A nanobody against the ATP-cone domain of 2-phosphoglycerate kinase

A glutamate at the end of a helix marked this site, amid a stretch of acidic residues and isoleucines. It belonged to our target, the ATP-cone domain of 2-phosphoglycerate kinase from Methanopyrus kandleri. Every structure and binding verdict here was predicted by computer rather than measured.

The target: RRIRVKSRHYEMPFSRGVLARSLTAIGVEPHKAYEIALKIKEELQDEGIEEISTDELADIIRTKLEEIDETLAERYELWRRIKKREE

The starting nanobody: QVQLQESGGGLVQPGGSLRLSCAASGFTLSNGAYYWVRQAPEKGLEWVSTILGRLGIIYYKDSVKGRFTVSRDNAKNTLYLQMNSLKPEDAAQYYCAKAERVRIYKGPADGELDYRGQGTQVTVSS

Predicted starting complex, target first:
């Protein structure tokens, strides 16, 4: 099953690689970043999520990062805010 | 046979509290996603909350945030909706439903309510 990520400008498939790169950009070790991205994808699939907005996905990612390290969750939220400004 | 049964509705004054129950039979709640929705007379269904059981995340409609809390008791195979600070606008028939496809903030799509209970009535009057 494929997960589609939608924003007001476009729709694209969920990519573990894109998520993992986002995590490395905020300081997660690359192997761990890939591991987290894979786990998040699997959890989304197990919930039956086939389509999700970029804002909804960001909320889920932030929540999962809080379980690991609240500082990572804060850095992810700041990174997302910067990316949204660039759009 | 898969069933959900809502209970705990009633008549309360504005500002009052109620706790609704959604008991599941024929399946296990712990691994699913669910909605709370409500319907007032002559209105369409209104999304209230989405529960992502595997992810452990709960989302609420903005107008109920801080007043409503969802919880789950896996030993009793039951979801709860604790409703505090009730307002007249909260009066409705409340349903829990199993999510076949998850739409976090939009709730069930048209025709996706086949796995719901009969509902429980919440009446708020002064």
């Amino acid at each position: 099953r494929r997960i589609r990520v939608k924003s007001r400008h476009y729709e694209m498939p969920f990519s573990r690689g894109v998520l993992a790169r986002s995590l490395t950009a905020i300081g997660v070790e690359p192997h761990k970043a890939y591991e987290i991205a894979l786990k998040i994808k699997e959890e989304l699939q197990d919930e039956g999520i086939e389509e999700i907005s970029t804002d909804e996905l960001a909320d889920i990612i932030r929540t999962k990062l809080e379980e690991i390290d609240e500082t990572l969750a804060e850095r992810y939220e700041l990174w997302r805010r910067i990316k949204k400004r660039e759009e | 046979q898969v069933q959900l049964q809502e209970s705990g509705g009633g008549l309360v004054q504005p500002g009052g509290s109620l706790r609704l129950s959604c008991a599941a039979s024929g399946f296990t709640l712990s691994n699913g996603a669910y909605y709370w929705v409500r319907q007032a007379p002559e209105k369409g269904l209104e999304w209230v909350s989405t529960i992502l059981g595997r992810l452990g995340i709960i989302y609420y409609k903005d107008s109920v945030k801080g007043r409503f809390t969802v919880s789950r008791d896996n030993a009793k195979n039951t979801l709860y909706l604790q409703m505090n600070s009730l307002k007249p606008e909260d009066a409705a028939q409340y349903y829990c439903a199993k999510a076949e496809r998850v739409r976090i903030y939009k709730g069930p799509a048209d025709g996706e309510l086949d796995y719901r209970g009969q509902g429980t009535q919440v009446t708020v009057s002064s």

With each chain numbered sequentially, rather than by antibody convention, that glutamate was E47. The binder's CDR2 loop gathered around it and reached target I60 and T63, while CDR3 lay against target I49, E50, I52 and E56. Each step made substitutions in the baseline, meaning the best binder so far.

1. We began with I57T/Y105D. In CDR2, I57 rested against target I60 and T63, and in CDR3, Y105 leaned on target E56. The pair was disfavored by the calculation, and the baseline stood. No reliable pose emerged, but threonine may have offered too little nonpolar surface, and aspartate may have been repelled by E56.

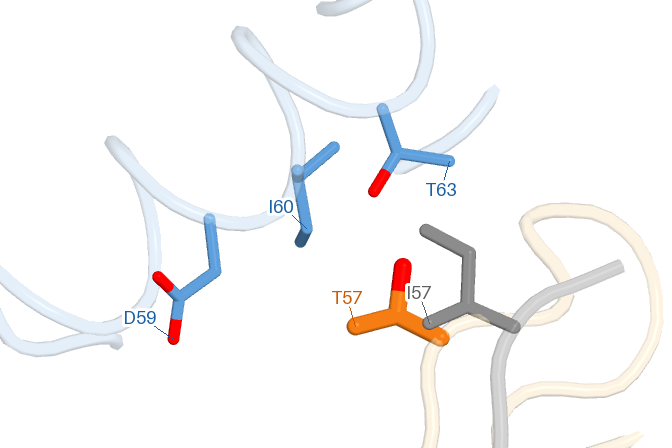
Binder I57T is shown with the old side chain gray, the new one orange, and target D59, I60 and T63 blue. Each close-up shows one of several predicted models, with close polar atoms joined by dashes; the description keeps to bonds found in a majority of the models.

2. Y105L/G111A changed the tyrosine beside target E56 and a CDR3 glycine that had no lasting target contact. It was predicted to boost binding greatly and became the baseline. L105 nestled against target I52 and E56, which binder I104 released, while A111 stayed clear. Backbone hydrogen bonds appeared from binder G32 to target E47 and from binder V102 to target E50. Leucine plausibly seated the loop better, although a contribution from alanine could not be excluded.

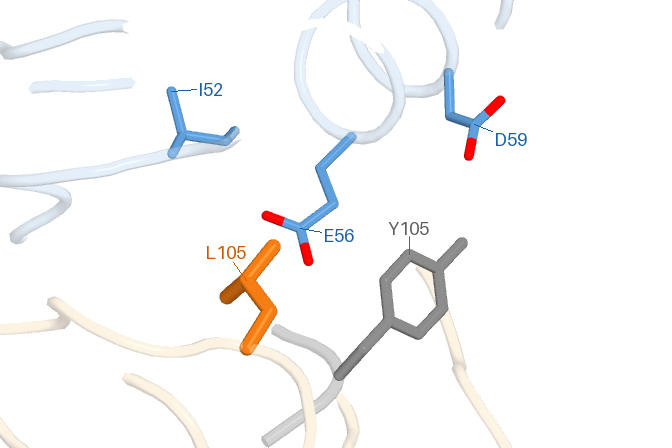
Binder Y105L is shown with target I52, E56 and D59.

3. Next came G53K/Y59N, both in CDR2. The backbone of G53 hydrogen-bonded to target E47, and Y59 only grazed target E56 and D59. The calculation strongly disfavored this variant and could not place it with confidence. That left no contacts to explain the result or to separate the two substitutions.

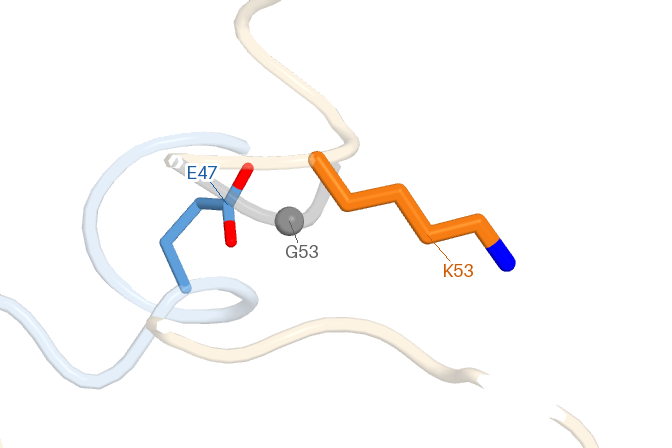
Binder G53K is shown with target E47.

4. G32D/L52Q altered two neighbors of target E47: G32 in CDR1 bonded to it through the backbone, and L52 in CDR2 pressed against it. Binding was predicted to diminish sharply. No dependable complex was found, but an added carboxylate near E47, or a polar amide in place of leucine, could have been costly.

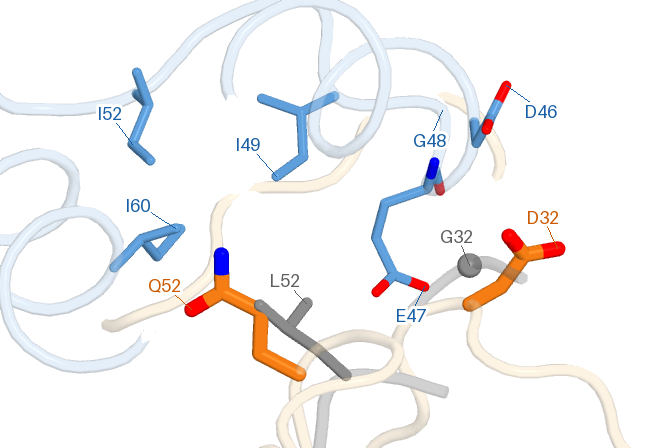
Binder G32D/L52Q is laid onto the earlier pose, with target D46, E47, G48, I49, I52 and I60.

5. In Y59N/R103K, the tyrosine skimming target E56 and D59 changed along with a CDR3 arginine that formed a salt bridge with target E50 and touched E51. This combination was heavily disfavored by the calculation. N59 made no stable contact, and K103 touched both glutamates without the salt bridge. Arginine's broad guanidinium group may have mattered beyond its charge, though losing the tyrosine could also have been responsible.

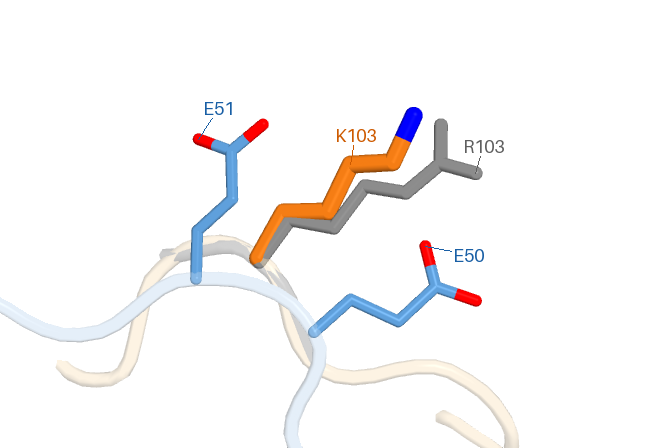
Binder R103K is shown with target E50 and E51.

6. N31S/L105Y shortened a CDR1 residue lying against target E47 and restored tyrosine where leucine met target I52 and E56. The step was predicted to diminish binding greatly. S31 scarcely reached target D46 and E47, while Y105 now lay against target K6 and S53. The larger ring apparently did not fit leucine's place, consistent with step 2, but serine may have added to the cost.

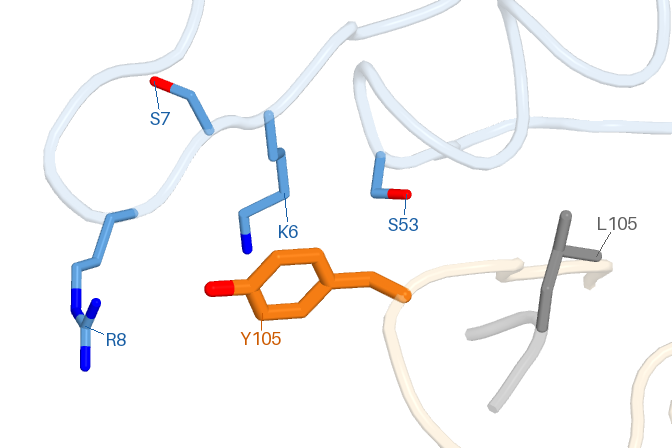
Binder L105Y is shown with target K6, S7, R8 and S53, the old binder laid onto the new pose.

7. S30K/N31Y stayed within CDR1, where S30 brushed target E47 and N31 sat against it. Predicted binding was about the same, so the baseline was kept. K30 found no regular partner, and Y31 leaned on target D46. Binder R54 and L55 gained contact with target E43, but R54 approached the like charge of target K39, and some E47 contacts disappeared. Gains and losses may have cancelled.

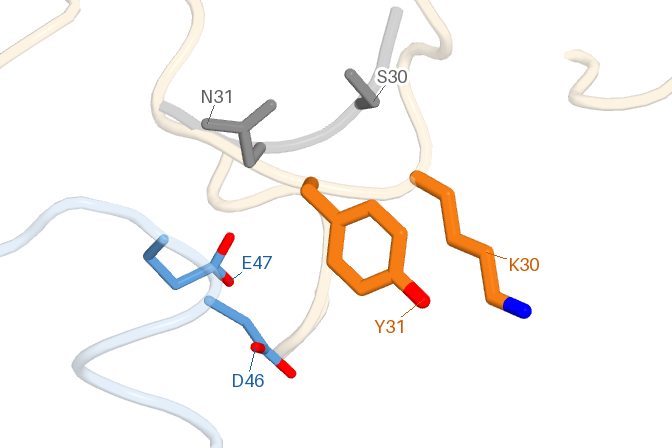
Binder S30K/N31Y is shown with target D46 and E47.

8. With I57A/L105G, the changes fell on the isoleucine against target I60 and T63 and the leucine against target I52 and E56. The calculation disfavored them by a wide margin. Neither new residue kept a lasting contact, and although binder I104 moved onto I52, binder G32 lost its bonds to target E47. Removing nonpolar bulk from both loops probably loosened the whole fit.

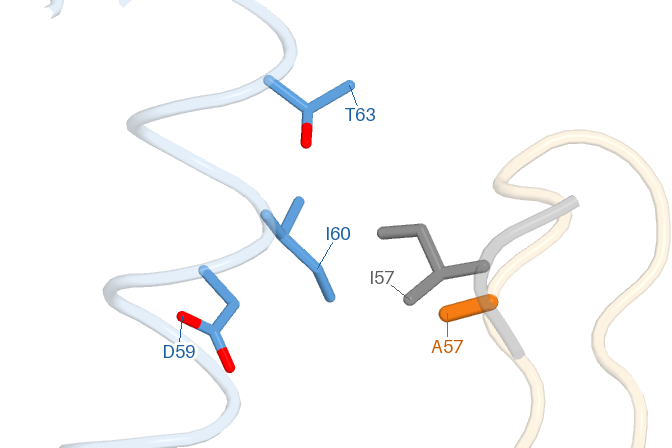
Binder I57A is shown with target D59, I60 and T63.

9. L55M/V102L exchanged hydrophobic side chains. In CDR2, L55 touched target E47 and I60, with a backbone bond to E47. In CDR3, V102 lay against target G48 and I49 and paired with the backbone of G48, E50 and E51. The exchange was predicted to diminish binding. M55 spread across target E43, L44, I60 and K64, but L102 lost the E51 bond. Valine's beta branch may have better suited that extended backbone.

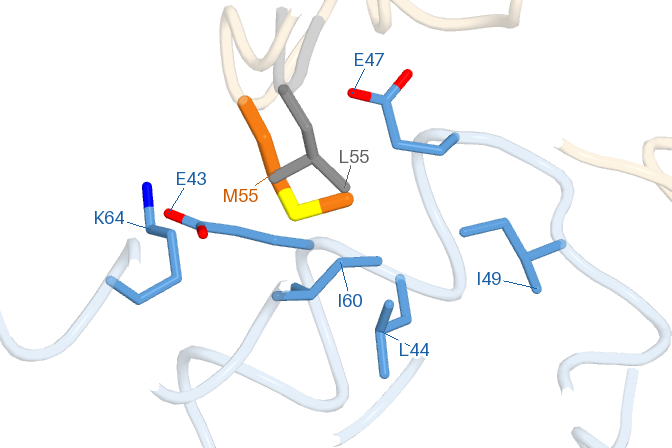
Binder L55M is shown with target E43, L44, E47, I49, I60 and K64.

10. N31S/L105D returned to the asparagine on target E47 and the leucine on target I52 and E56. It was strongly disfavored by the calculation, which gave no trustworthy pose. As in step 1, aspartate at 105 would have brought negative charge toward E56, a plausible penalty that neither step tested alone.

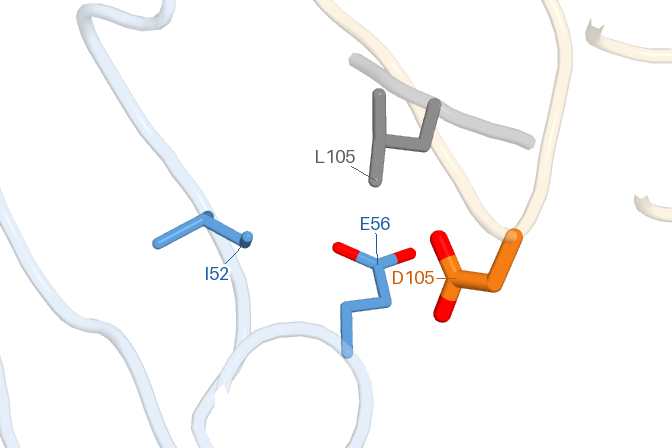
Binder L105D is laid onto the earlier pose, with target I52 and E56.

11. Then came R54F/Y59L in CDR2. R54 lay along target D46 and E47, its backbone bonded to E47, while Y59 lightly touched target E56 and D59. The calculation disfavored the pair. F54 preserved the arginine's contacts, but L59 held none, and backbone bonds from binder G32 to target E47 and binder V102 to target E51 were lost. Removing a positive charge beside an acidic helix may have contributed.

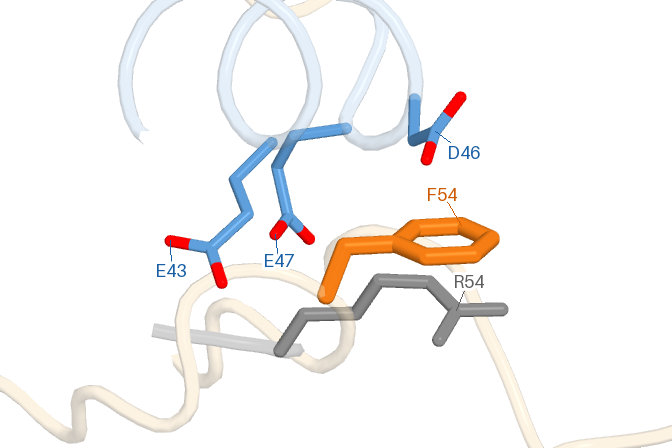
Binder R54F is shown with target E43, D46 and E47.

12. G53Y/E100D replaced the CDR2 glycine whose backbone bonded to target E47 and a CDR3 glutamate that just reached target E47 and G48. It was favored by the calculation and became the baseline, carrying Y105L/G111A along. Yet Y53 had no persistent target contact and D100 only grazed G48, so their own contacts did not explain the gain. Elsewhere, binder L52 shifted from target E47 to I60, binder L55 reached target E43, and binder I57 reached target D59. CDR2 may have settled differently, through either substitution or both.

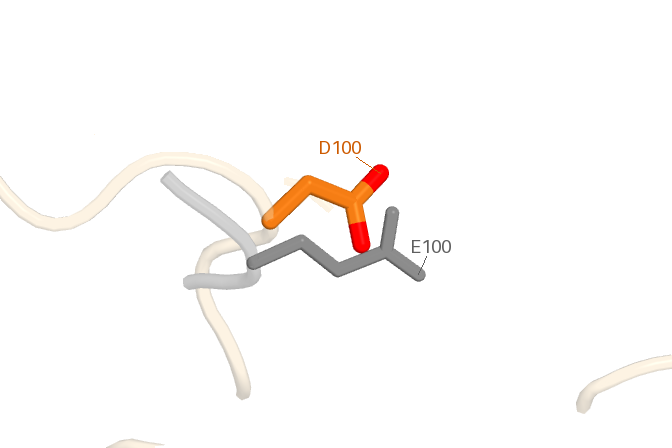
Binder E100D is shown, with no target residue near enough to draw.

13. In this baseline, G32L/Y59F changed a glycine with a backbone bond to target E47 and a tyrosine that now touched and hydrogen-bonded to target D59. Binding was predicted to diminish. L32 kept the backbone bond and added packing on E47, whereas F59 merely skimmed target E56, D59 and I60. The missing hydroxyl was a likely cause, though leucine's bulk might also have displaced the neighboring loop.

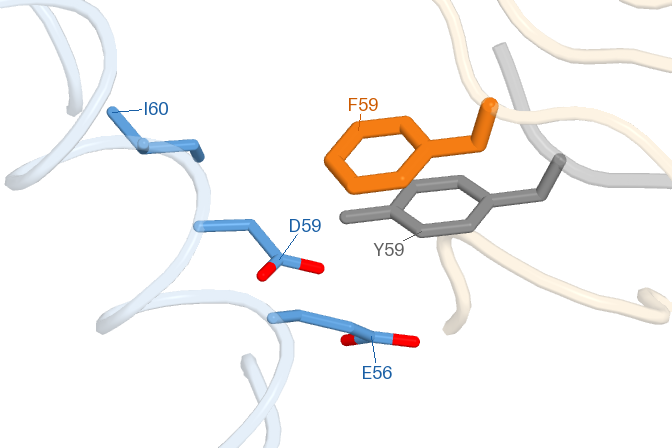
Binder Y59F is shown with target E56, D59 and I60.

14. R54Y/Y59N involved the arginine, by now salt-bridged to target E43 and D46, and the tyrosine bonded to target D59. The calculation disfavored it strongly and settled on no convincing pose. Tyrosine could not have supplied those salt bridges, and asparagine was perhaps too short to reach D59.

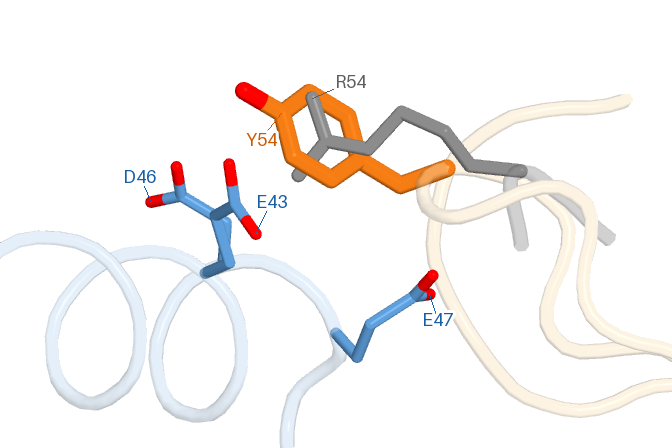
Binder R54Y is shown with target E43, D46 and E47.

15. Before N31R/Y59H, N31 rested on target D46 and hydrogen-bonded to its backbone, while Y59 bonded to target D59. These substitutions were predicted to diminish binding substantially. R31 still touched D46 but without the bond, H59 hardly reached D59, and binder R54 lost its salt bridge to target E43. Extra positive charge seemingly could not make up for well-placed hydrogen bonds.

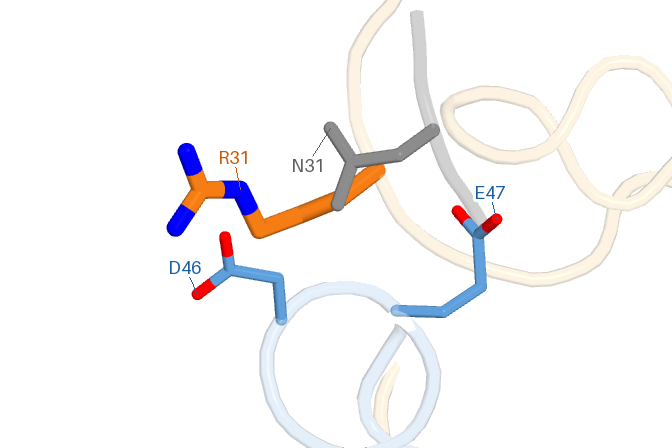
Binder N31R is shown with target D46 and E47.

16. N31S/L105S put serine in place of both the asparagine bonded to target D46 and the leucine against target I52 and E56. The variant was heavily disfavored by the calculation. S31 made only glancing contact, and S105 formed a backbone bond to E56 but lost leucine's packing. This again suggested a need for nonpolar bulk at 105, though N31S was never tested separately.

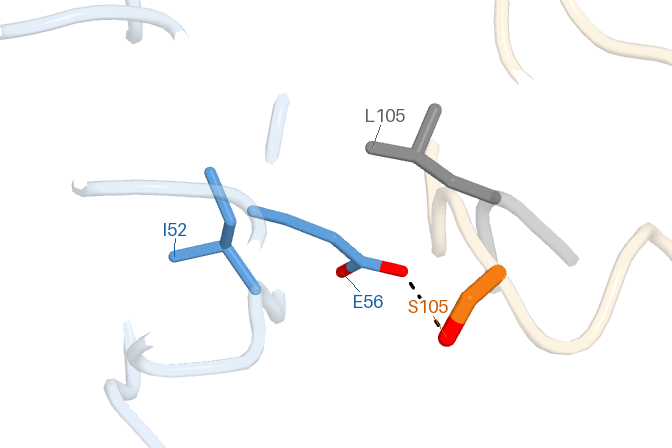
Binder L105S is shown with target I52 and E56.

17. R54Q/L105H changed the arginine paired with target E43 and D46, together with the leucine on target I52 and E56. Here binding was predicted to diminish steeply, and no reliable arrangement emerged. Neutral glutamine would have given up the charge pairing, and histidine's polar ring may have been a poor partner for I52.

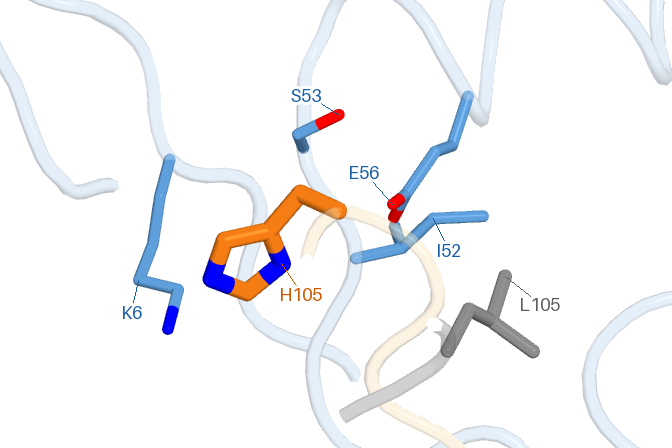
Binder L105H is laid onto the earlier pose, with target K6, I52, S53 and E56.

18. A33V/Y59G enlarged a CDR1 alanine that faintly touched target E47 and removed the side chain bonded to target D59. The calculation disfavored the change. V33 gained packing on target I49, but G59 had no lasting contact, binder I57 left D59, and binder R54 lost its salt bridge to target E43. The added packing apparently did not repay those losses.

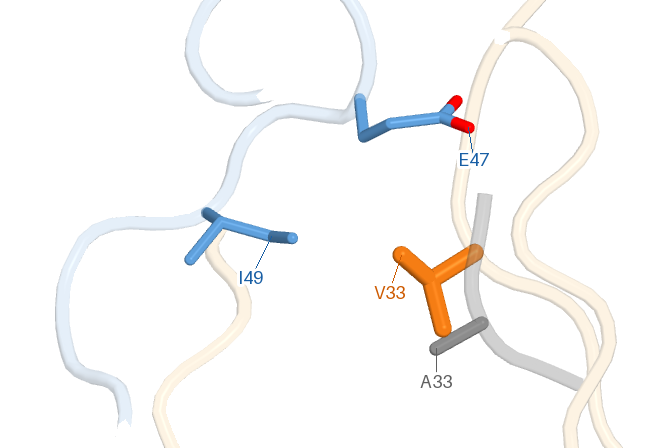
Binder A33V is shown with target E47 and I49.

The best design was therefore the baseline from step 12, G53Y/E100D/Y105L/G111A. The calculation strongly favored it over the start and modelled its interface with confidence.

Its sequence: QVQLQESGGGLVQPGGSLRLSCAASGFTLSNGAYYWVRQAPEKGLEWVSTILYRLGIIYYKDSVKGRFTVSRDNAKNTLYLQMNSLKPEDAAQYYCAKADRVRILKGPADAELDYRGQGTQVTVSS

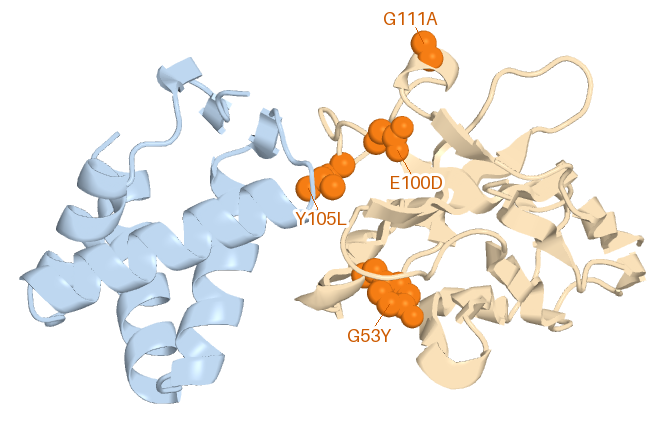
The whole final complex is shown with the target pale blue, the binder pale orange, and side chains that differ from the start as orange spheres.

So what did this target want? In CDR3, the predictions favored a medium-sized aliphatic side chain, leucine, at 105 against target I52 and E56. They also favored valine at 102, pairing with the target backbone at G48, E50 and E51, flanked by arginines at 101 and 103 that formed salt bridges with E50.

In CDR2, the favored design placed hydrophobic L52, L55 and I57 around target I60, a positive R54 beside target E43 and D46, and a hydrogen-bonding tyrosine at 59 against target D59. In CDR1, asparagine at 31 and glycine at 32 supplied hydrogen bonds to target D46 and E47. The binder's Y53/D100 pair seemed to help indirectly.

The predictions argued against aspartate at binder 32 or 105, against shrinking 57, against tiny, polar or aromatic residues at 105, and against replacing R54 or Y59. Because substitutions always came in pairs, each preference remained an inference. Together they pointed to snug nonpolar packing on the target's isoleucines, bordered by hydrogen bonds and positive charges placed to meet its acids.